A beta-lactamase, an enzyme that hydrolyzes beta-lactam antibiotics, poses a mixed chemical problem at this site. Aromatic and aliphatic side chains lie among loops rich in polar groups, so a binder must cover nonpolar surface while replacing the hydrogen bonds that those groups make with water.

The target sequence is: MKPFMHSFIFSFILIIFTTTTLFANELNQKIEEIFSKADTNATFVLYDMQKQKLIIHNQARAQKRYTPASTFKIANSLIGLETKAVKNIDEQIPYLGPENPFIASWKEDMGLRKAIAISNVPIYQELARRIGLKRMKHYLKIFEYGNADTGAIIDRFWLDGPIEISALEQVEFLKKLVKEELPISKEAQRDVKQILLFESADDYKLYAKTGWQNAPDSGIGWFVGWIENAEGSYIFALNIDMKGANDAPKRISLTKDCLFALGLLKDL

The starting design, an 83-residue minibinder, is: KTLEEYLEELEEKLMEIAKEEGIPENQAEFGVMAFFESYVFPEIEELIKGGEYSEEKMEKLMKKFAEEFKKWVKENREYIKVF

Structure prediction before any mutation:
Amino acid sequence: MKPFMHSFIFSFILIIFTTTTLFANELNQKIEEIFSKADTNATFVLYDMQKQKLIIHNQARAQKRYTPASTFKIANSLIGLETKAVKNIDEQIPYLGPENPFIASWKEDMGLRKAIAISNVPIYQELARRIGLKRMKHYLKIFEYGNADTGAIIDRFWLDGPIEISALEQVEFLKKLVKEELPISKEAQRDVKQILLFESADDYKLYAKTGWQNAPDSGIGWFVGWIENAEGSYIFALNIDMKGANDAPKRISLTKDCLFALGLLKDL
Amino acid sequence: KTLEEYLEELEEKLMEIAKEEGIPENQAEFGVMAFFESYVFPEIEELIKGGEYSEEKMEKLMKKFAEEFKKWVKENREYIKVF
């Protein structure tokens, strides 16, 4: 068997920087060019909050629902804080996962701030158990979160179903969060926005969450969030087909390429 | 035998173990990669930094990793599907 990780082992460190300048029509063509070279099927949705306009690559896919995977940590955090299943974003939640965790750094009691940063699934499974299925169903319905279908199993439904959500629905959900218009306390919404800070620079802040659902046939990779700059807020959602770990960086790089082509990131 | 050859042989062995445990190939690839990142690479790096790298120690580590992976993949079956 040919080692599938050969390029993974050799590609341990690589850094590349590019800069481009675009016109309005060329921005749309540039986005399509980005995805034509991406070597994966994808959708990208961006909502300009000031102009109230959508930009969509692959509109048919933007409407298709997929398992949210770890992007569900956004909703899980909101509901956990609203229901007081956790007192605040730094309250320690006990680690109750395997003795030898899937990711070594997961094996520690931690609050939501740290847990979301390292995508700690066992911590968020315990949060979901504290919330309970009845309250989880209630809040997902009032959030209008995708199909809002948890099924019967409180600590797995975002992993392999039945809950599903589209890129367009992610953007609509995140729009309400950014505006603090979800029907829960404003404090819970502000707290979750705080812990979603992904990257910060002098001229922008990027808030985001990754996800990866690794189905037997083909997986789905997510990157969802918003960027804030001097001109305003821009909500985005990307999903791609994931054939293996070599596709995982594409979730972030393809999103950043699109944000750069739209003039929303500078000097990357 | 080189470090790269040890790692390639280990990868093949771990993929075989995952197959024996009934894990689909794409999930097994993800699981093996996660195990390398969390357990294999750090321990080998410590061995090298401590000046203790030898063929004898690598052979012992390869057997240890295979045994640990078999337990780990069973314990982490549900996490292989999600990240």

All structures and binding effects described here come from calculation, not experiment. Each candidate is made from the running best and compared with it. Mutations are always in the binder, and residues numbered above 83 always belong to the target.

What does Glu11Lys do, reversing a charge in helix 1 at a position with no stable target contact? Predicted affinity is essentially unchanged. The lysine finds no lasting partner either, which probably explains the result, and the starting design remains the running best.

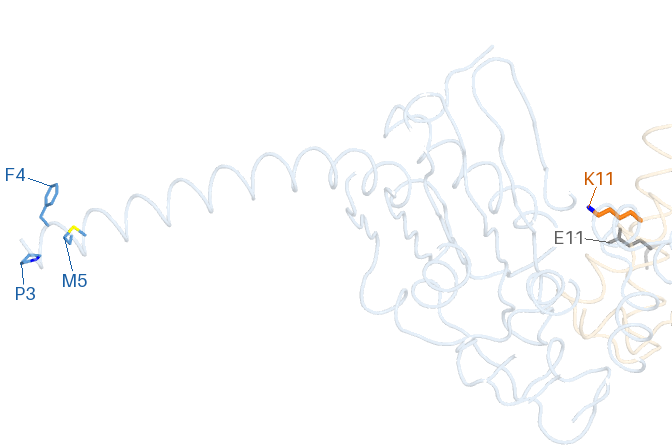
Glu11Lys is shown with target Pro3, Phe4 and Met5, with the old side chain gray, the new one orange and target residues blue. These views use one predicted model apiece and draw its polar contacts as dashes; only those that persist from model to model count as bonds in the text.

How does Asn26Ser fare, given that this helix 2 asparagine hydrogen-bonds to target Asn214 and the Ala215 backbone and rests against Pro216? The predicted effect is neutral, and the mutation is not kept. Serine only grazes those residues and Lys243, suggesting that the asparagine's bonds bring little net benefit.

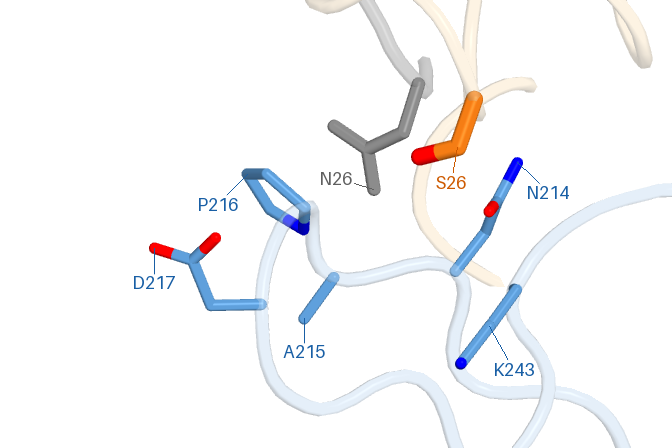
Asn26Ser is shown with target Asn214, Ala215, Pro216 and Lys243.

Does Lys81Arg matter, where the lysine's backbone hydrogen-bonds to that of target Asn214? Predicted affinity stays about level, so lysine remains. Arginine preserves the backbone bond and adds a salt bridge to Asp160, but also approaches the positive Arg156. Attraction and repulsion may roughly cancel.

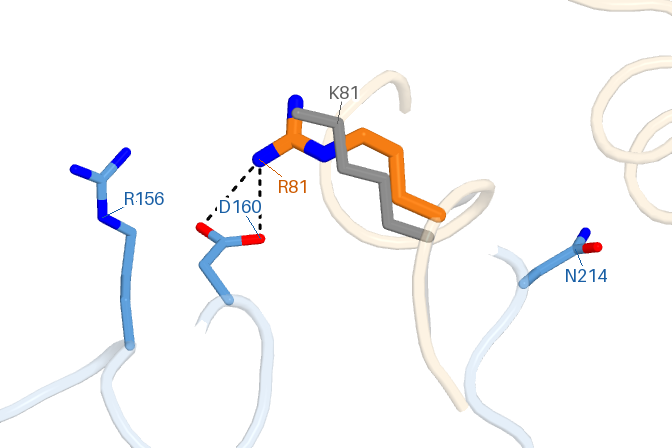
Lys81Arg appears with target Arg156, Asp160 and Asn214.

What follows from combining Gln27Ser, Met33Trp, Phe36Met and Lys81Tyr? Gln27 and Lys81 hydrogen-bond to the target's Asn214 backbone, Met33 touches Ala245, and Phe36 has no regular partner. The candidate underperforms in silico. It cannot be placed reliably on the target, so contacts do not reveal which mutation is responsible.

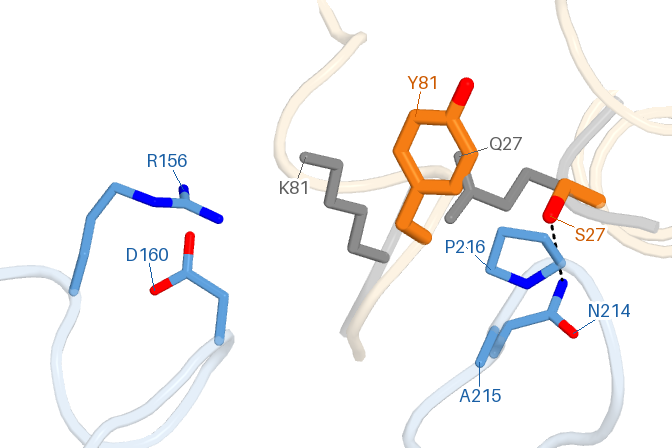
Lys81Tyr and Gln27Ser are drawn with target Arg156, Asp160 and Asn214.

What happens with Phe30Asn alone, replacing a ring that lies against target Phe102 and Trp212? Predicted affinity decreases, and no dependable bound arrangement emerges. A small polar amide is probably a poor substitute for nonpolar surface beside two aromatic rings, since it covers less of them and is costly to remove from water.

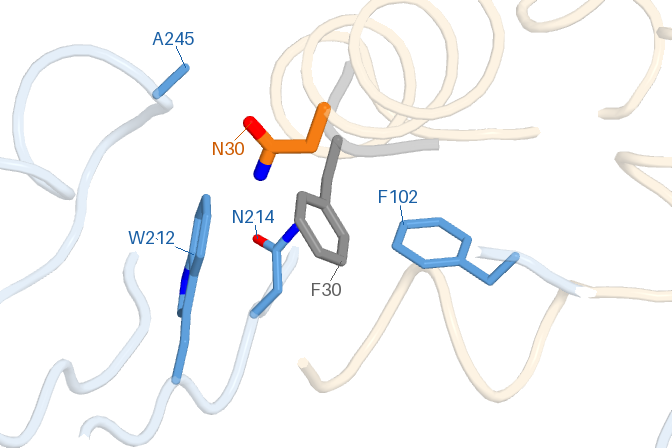
Phe30Asn is shown with target Phe102 and Trp212.

How does the site respond to Trp72Tyr in helix 3, where tryptophan contacts target Asn100 and Phe102 and hydrogen-bonds to the Pro101 backbone? The mutation is computed to be favorable and enters the running best. Tyrosine still lies against Phe102 but now bonds to that residue's backbone, while binder Glu75 gains a hydrogen bond to Asn100. The smaller ring and its hydroxyl may fit this loop more comfortably.

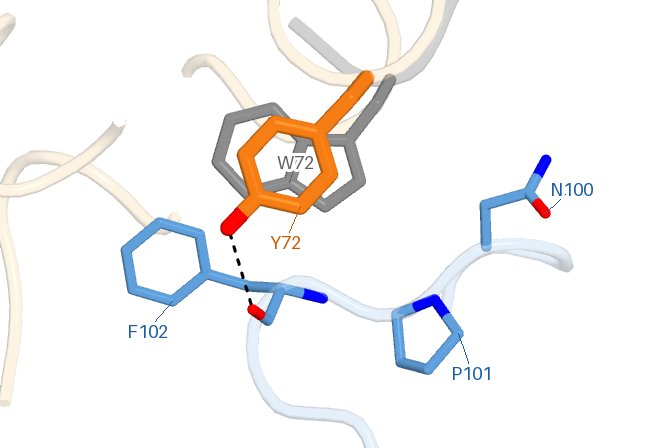
Trp72Tyr appears with target Asn100, Pro101 and Phe102.

Where do Phe30Ser, Glu75Arg, Glu78Pro and Ile80Leu lead? Phe30 touches target Phe102 and Trp212, Glu75 bonds to Asn100, Glu78 forms a salt bridge with Arg156, and Ile80 meets Phe102 while its backbone bonds to Asn214. The predicted effect is strongly negative, with no trustworthy model of the complex. Lost nonpolar surface, a lost salt bridge and proline's disruption of a helix are all plausible causes.

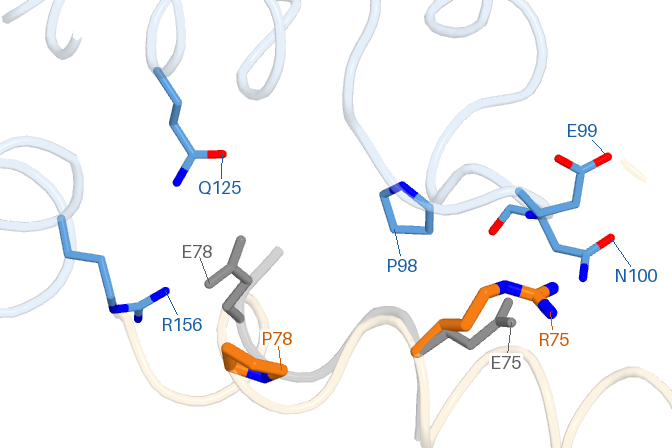
Glu75Arg and Glu78Pro are overlaid on the earlier design's pose, with target Pro98, Asn100, Gln125 and Arg156.

What comes of Asn26His, Gln27Glu, Val82Ala and Phe83Ile? In the running best, Asn26 bonds to target Asn214 and Ala215, Gln27 bonds to Asn214, and Val82 touches Leu159. Phe83 contacts Ile103, and its backbone bonds to target Ser70 and Trp212.

Predicted affinity increases, and all four mutations are carried forward. His26 and Glu27 rest against Asn214 without the former hydrogen bonds, and binder Pro24 leaves Pro216. Ala82 reaches Leu159 and Gln213, while Ile83 touches Phe102 and Val121 and pairs its backbone with those of target Ser70 and Trp212. Smaller residues may seat the binder's tail better, although no mutation can be credited alone.

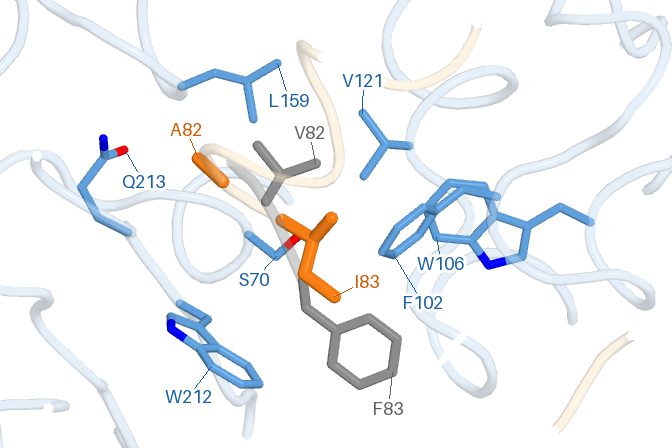
Phe83Ile and Val82Ala are shown with target Ser70, Phe102, Val121, Leu159 and Trp212.

How do His26Phe, Tyr72Gln, Glu78Gln and Ile83Leu act together? His26 touches target Asn214, Tyr72 holds Phe102, Glu78 engages Gln125 and Arg156, and Ile83 makes the tail contacts just described. This set is expected to reduce affinity sharply. Its placement is uncertain, but removing both the ring at 72 and the charge at 78 could weaken two separate attachments.

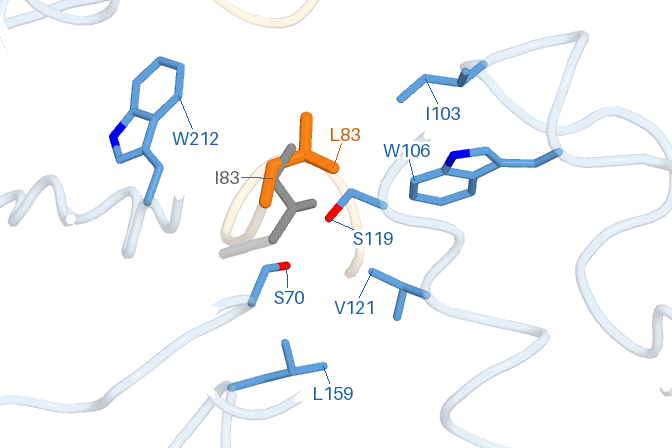
Ile83Leu is drawn with target Ser70, Ile103, Trp106, Val121 and Trp212.

What about Glu29Ala, Phe30Met, Ala34Gly and Tyr39His, all in helix 2? Glu29 skims target Gly244 and Ala245, Phe30 meets Phe102 and Trp212, Ala34 touches Phe102, and Tyr39 bonds to the Pro101 backbone. The combination is computed to be highly unfavorable and yields no convincing binding geometry. Glycine may loosen the helix, and histidine may fall short of tyrosine's partner, but the four effects cannot be separated.

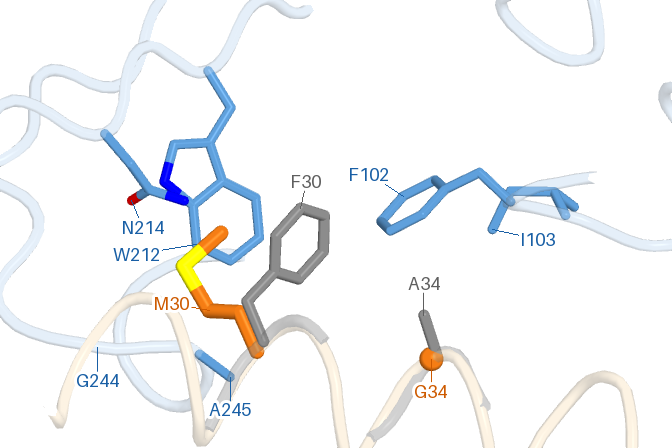
Phe30Met and Ala34Gly are overlaid on the earlier design's pose, with target Phe102, Ile103 and Trp212.

What is the effect of His26Asp, Asn76Met, Tyr79Lys and Ile83Val? His26 touches target Asn214, Ile83 meets Phe102 and Val121, and Asn76 bonds to the Asn100 and Phe102 backbones. Tyr79 nestles among Pro98, Phe102, Trp106, Val121 and Pro122 and bonds to Gln125. Predicted affinity decreases steeply, leaving no reliable contacts to inspect. A charge in the tyrosine's nonpolar pocket is a likely liability, as is losing the asparagine's hydrogen bonds.

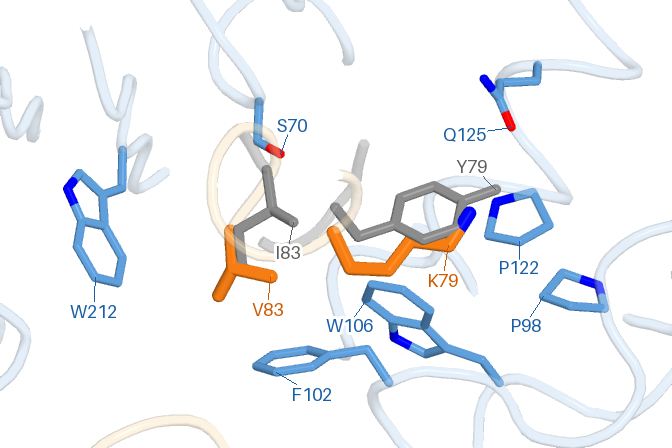
Tyr79Lys and Ile83Val appear with target Ser70, Pro98, Phe102, Trp106 and Gln125.

How does a candidate with Ala34Asn, Tyr72Ile, Lys74Glu and Glu78Gln compare? Ala34 and Tyr72 contact target Phe102, Lys74 has no consistent partner, and Glu78 engages Gln125 and Arg156. It underperforms in silico by a wide margin.

Asn34 touches Phe102 and Ile103, Ile72 meets Asn100 and Phe102 without a hydrogen bond, and Gln78 has only a backbone bond to Arg156. Binder Ser38 and Phe69 gain contact with target Phe102, but binder Phe30, Tyr79 and Ile83 lose it. The rearranged grip on that ring and the missing salt bridge may both contribute.

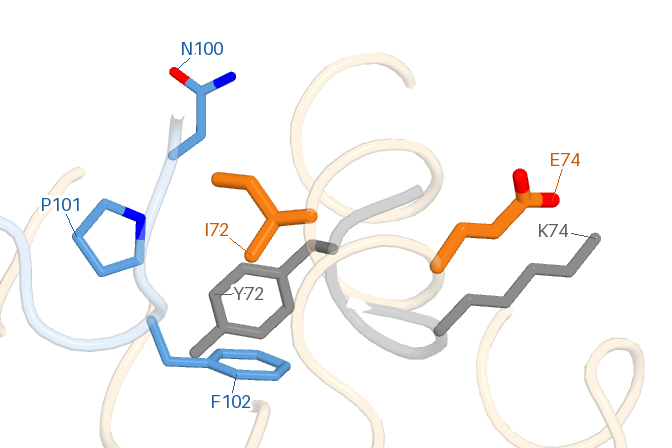
Tyr72Ile and Lys74Glu are shown with target Asn100, Pro101 and Phe102.

What results from His26Gly, Glu27Tyr, Tyr72Phe and Ala82Val? His26 and Glu27 lie against target Asn214, Tyr72 bonds to the Phe102 backbone, and Ala82 touches Leu159 and Gln213. The predicted effect is large and negative, and the bound position is unresolved. Phenylalanine lacks the bonding hydroxyl and glycine may destabilize helix 2, though neither is tested alone.

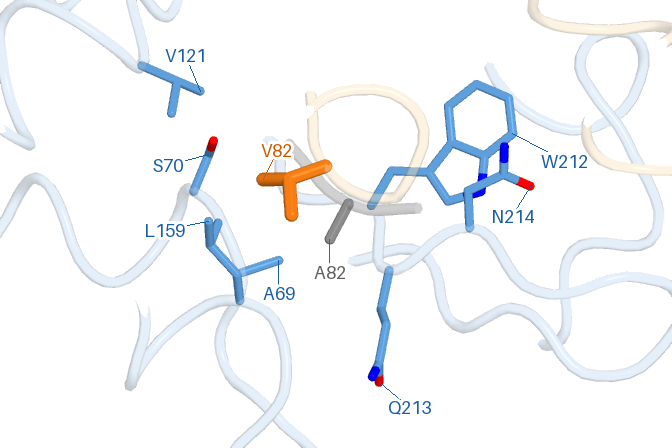
Ala82Val is drawn with target Ala69, Leu159 and Gln213.

Which way do Phe30Met, Ala66Leu, Lys71Glu and Ile80Thr move the design? Phe30 contacts target Phe102 and Trp212, Ile80 contacts Phe102 and Asn214, and neither Ala66 nor Lys71 has a persistent partner. The candidate outperforms the running best in silico and replaces it.

Met30 keeps both aromatic neighbors and adds Asn214, Thr80 preserves the isoleucine's contacts, Glu71 brushes Asn100, and Leu66 has no stable target contact. Binder His26 gains a backbone bond to Asn214 and touches Ala215. However, Ile83 loses its Phe102 contact and its bond to target Ser70, and Glu75 loses a bond to the Asn100 backbone. A closer fit around Asn214 may outweigh these losses. Phe30Met also belonged to the unfavorable helix 2 set, which shows why a group's result cannot be assigned to each member.

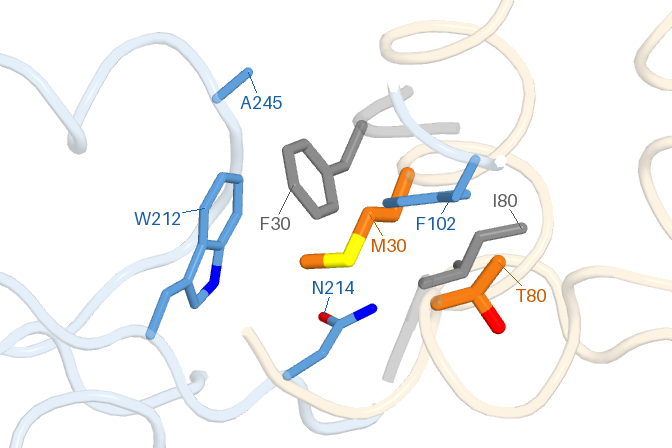
Phe30Met and Ile80Thr appear with target Phe102, Trp212 and Asn214.

What do His26Leu, Tyr72Met, Glu75Leu and Tyr79Ile bring? His26 lies along target Asn214 to Pro216, Tyr72 bonds to Phe102, Glu75 engages Pro98 and Asn100, and Tyr79 fills its pocket and bonds to Gln125. They are expected to reduce affinity greatly. No credible complex is obtained, but these nonpolar replacements cannot reproduce the side-chain hydrogen bonds, suggesting that hydrophobicity alone is insufficient.

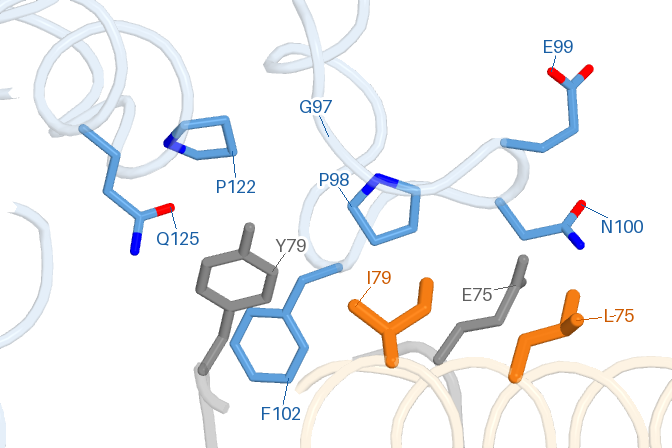
Tyr79Ile and Glu75Leu are overlaid on the earlier design's pose, with target Pro98, Asn100, Phe102 and Gln125.

How does the interface take His26Trp, Met30Trp, Met33Tyr and Glu75Val? His26 lines the target's Asn214 loop, Met30 spans Phe102, Trp212 and Asn214, Met33 touches Trp212 and Ala245, and Glu75 engages Pro98 and Asn100. Predicted affinity decreases markedly.

The binder shifts: Trp26 now meets Trp212 and Ala245, Trp30 and Val75 only graze Phe102 and Pro98 respectively, and Tyr33 has no lasting contact. Binder Ser38 trades its bond to Ala104 for one to Asn100, and Tyr39 loses its bond to Pro101. The added bulk probably pushes helix 2 out of place.

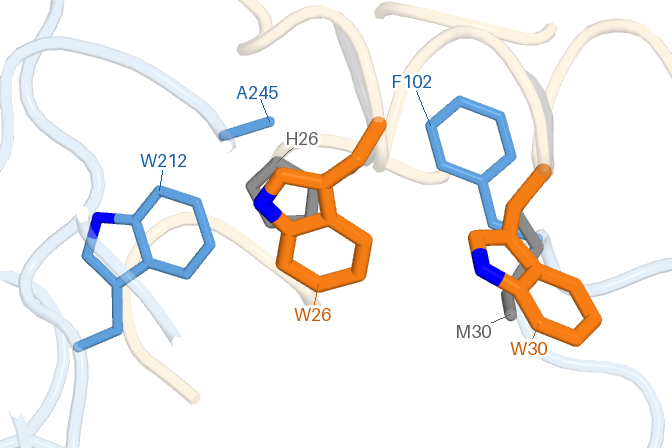
His26Trp and Met30Trp are shown with target Phe102, Trp212 and Ala245, with the old binder overlaid on the new pose.

The best design overall carries Asn26His, Gln27Glu, Phe30Met, Ala66Leu, Lys71Glu, Trp72Tyr, Ile80Thr, Val82Ala and Phe83Ile. It far outperforms the starting design in silico, and its interface is predicted with confidence.

Its sequence is: KTLEEYLEELEEKLMEIAKEEGIPEHEAEMGVMAFFESYVFPEIEELIKGGEYSEEKMEKLMKKFLEEFKEYVKENREYTKAI

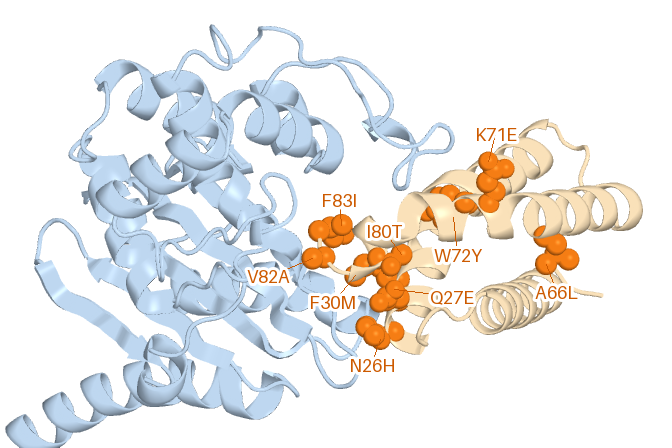
The whole final complex shows the target in pale blue and the binder in pale orange, with side chains that differ from the start as orange spheres.

The predictions favor a binder that surrounds target Phe102 while hydrogen-bonding to the loop that carries it. On helix 3, that means tyrosine at 72, the only gain traced to a single mutation, together with Tyr79 in the nonpolar pocket and polar side chains at 75, 76 and 78 that reach the target's Asn100, Phe102 backbone and Gln125. On helix 2, they favor methionine or phenylalanine at 30 against Phe102 and Trp212, supported by Met33 and Ala34, with the hydroxyl-bearing Ser38 and Tyr39 bonding to the target backbone.

Binder positions 26, 80, 81 and 83 hold target Asn214 and Trp212 through backbone bonds and allow some side-chain variety, with compact, nonpolar Ala82 and Ile83 forming the preferred tail. The predictions argue against a small polar residue at 30. Less certainly, because those mutations came in groups, they also disfavor replacing Tyr72 or Tyr79, removing the acid at 78, putting glycine or proline in the contact helices, and crowding helix 2 with large rings.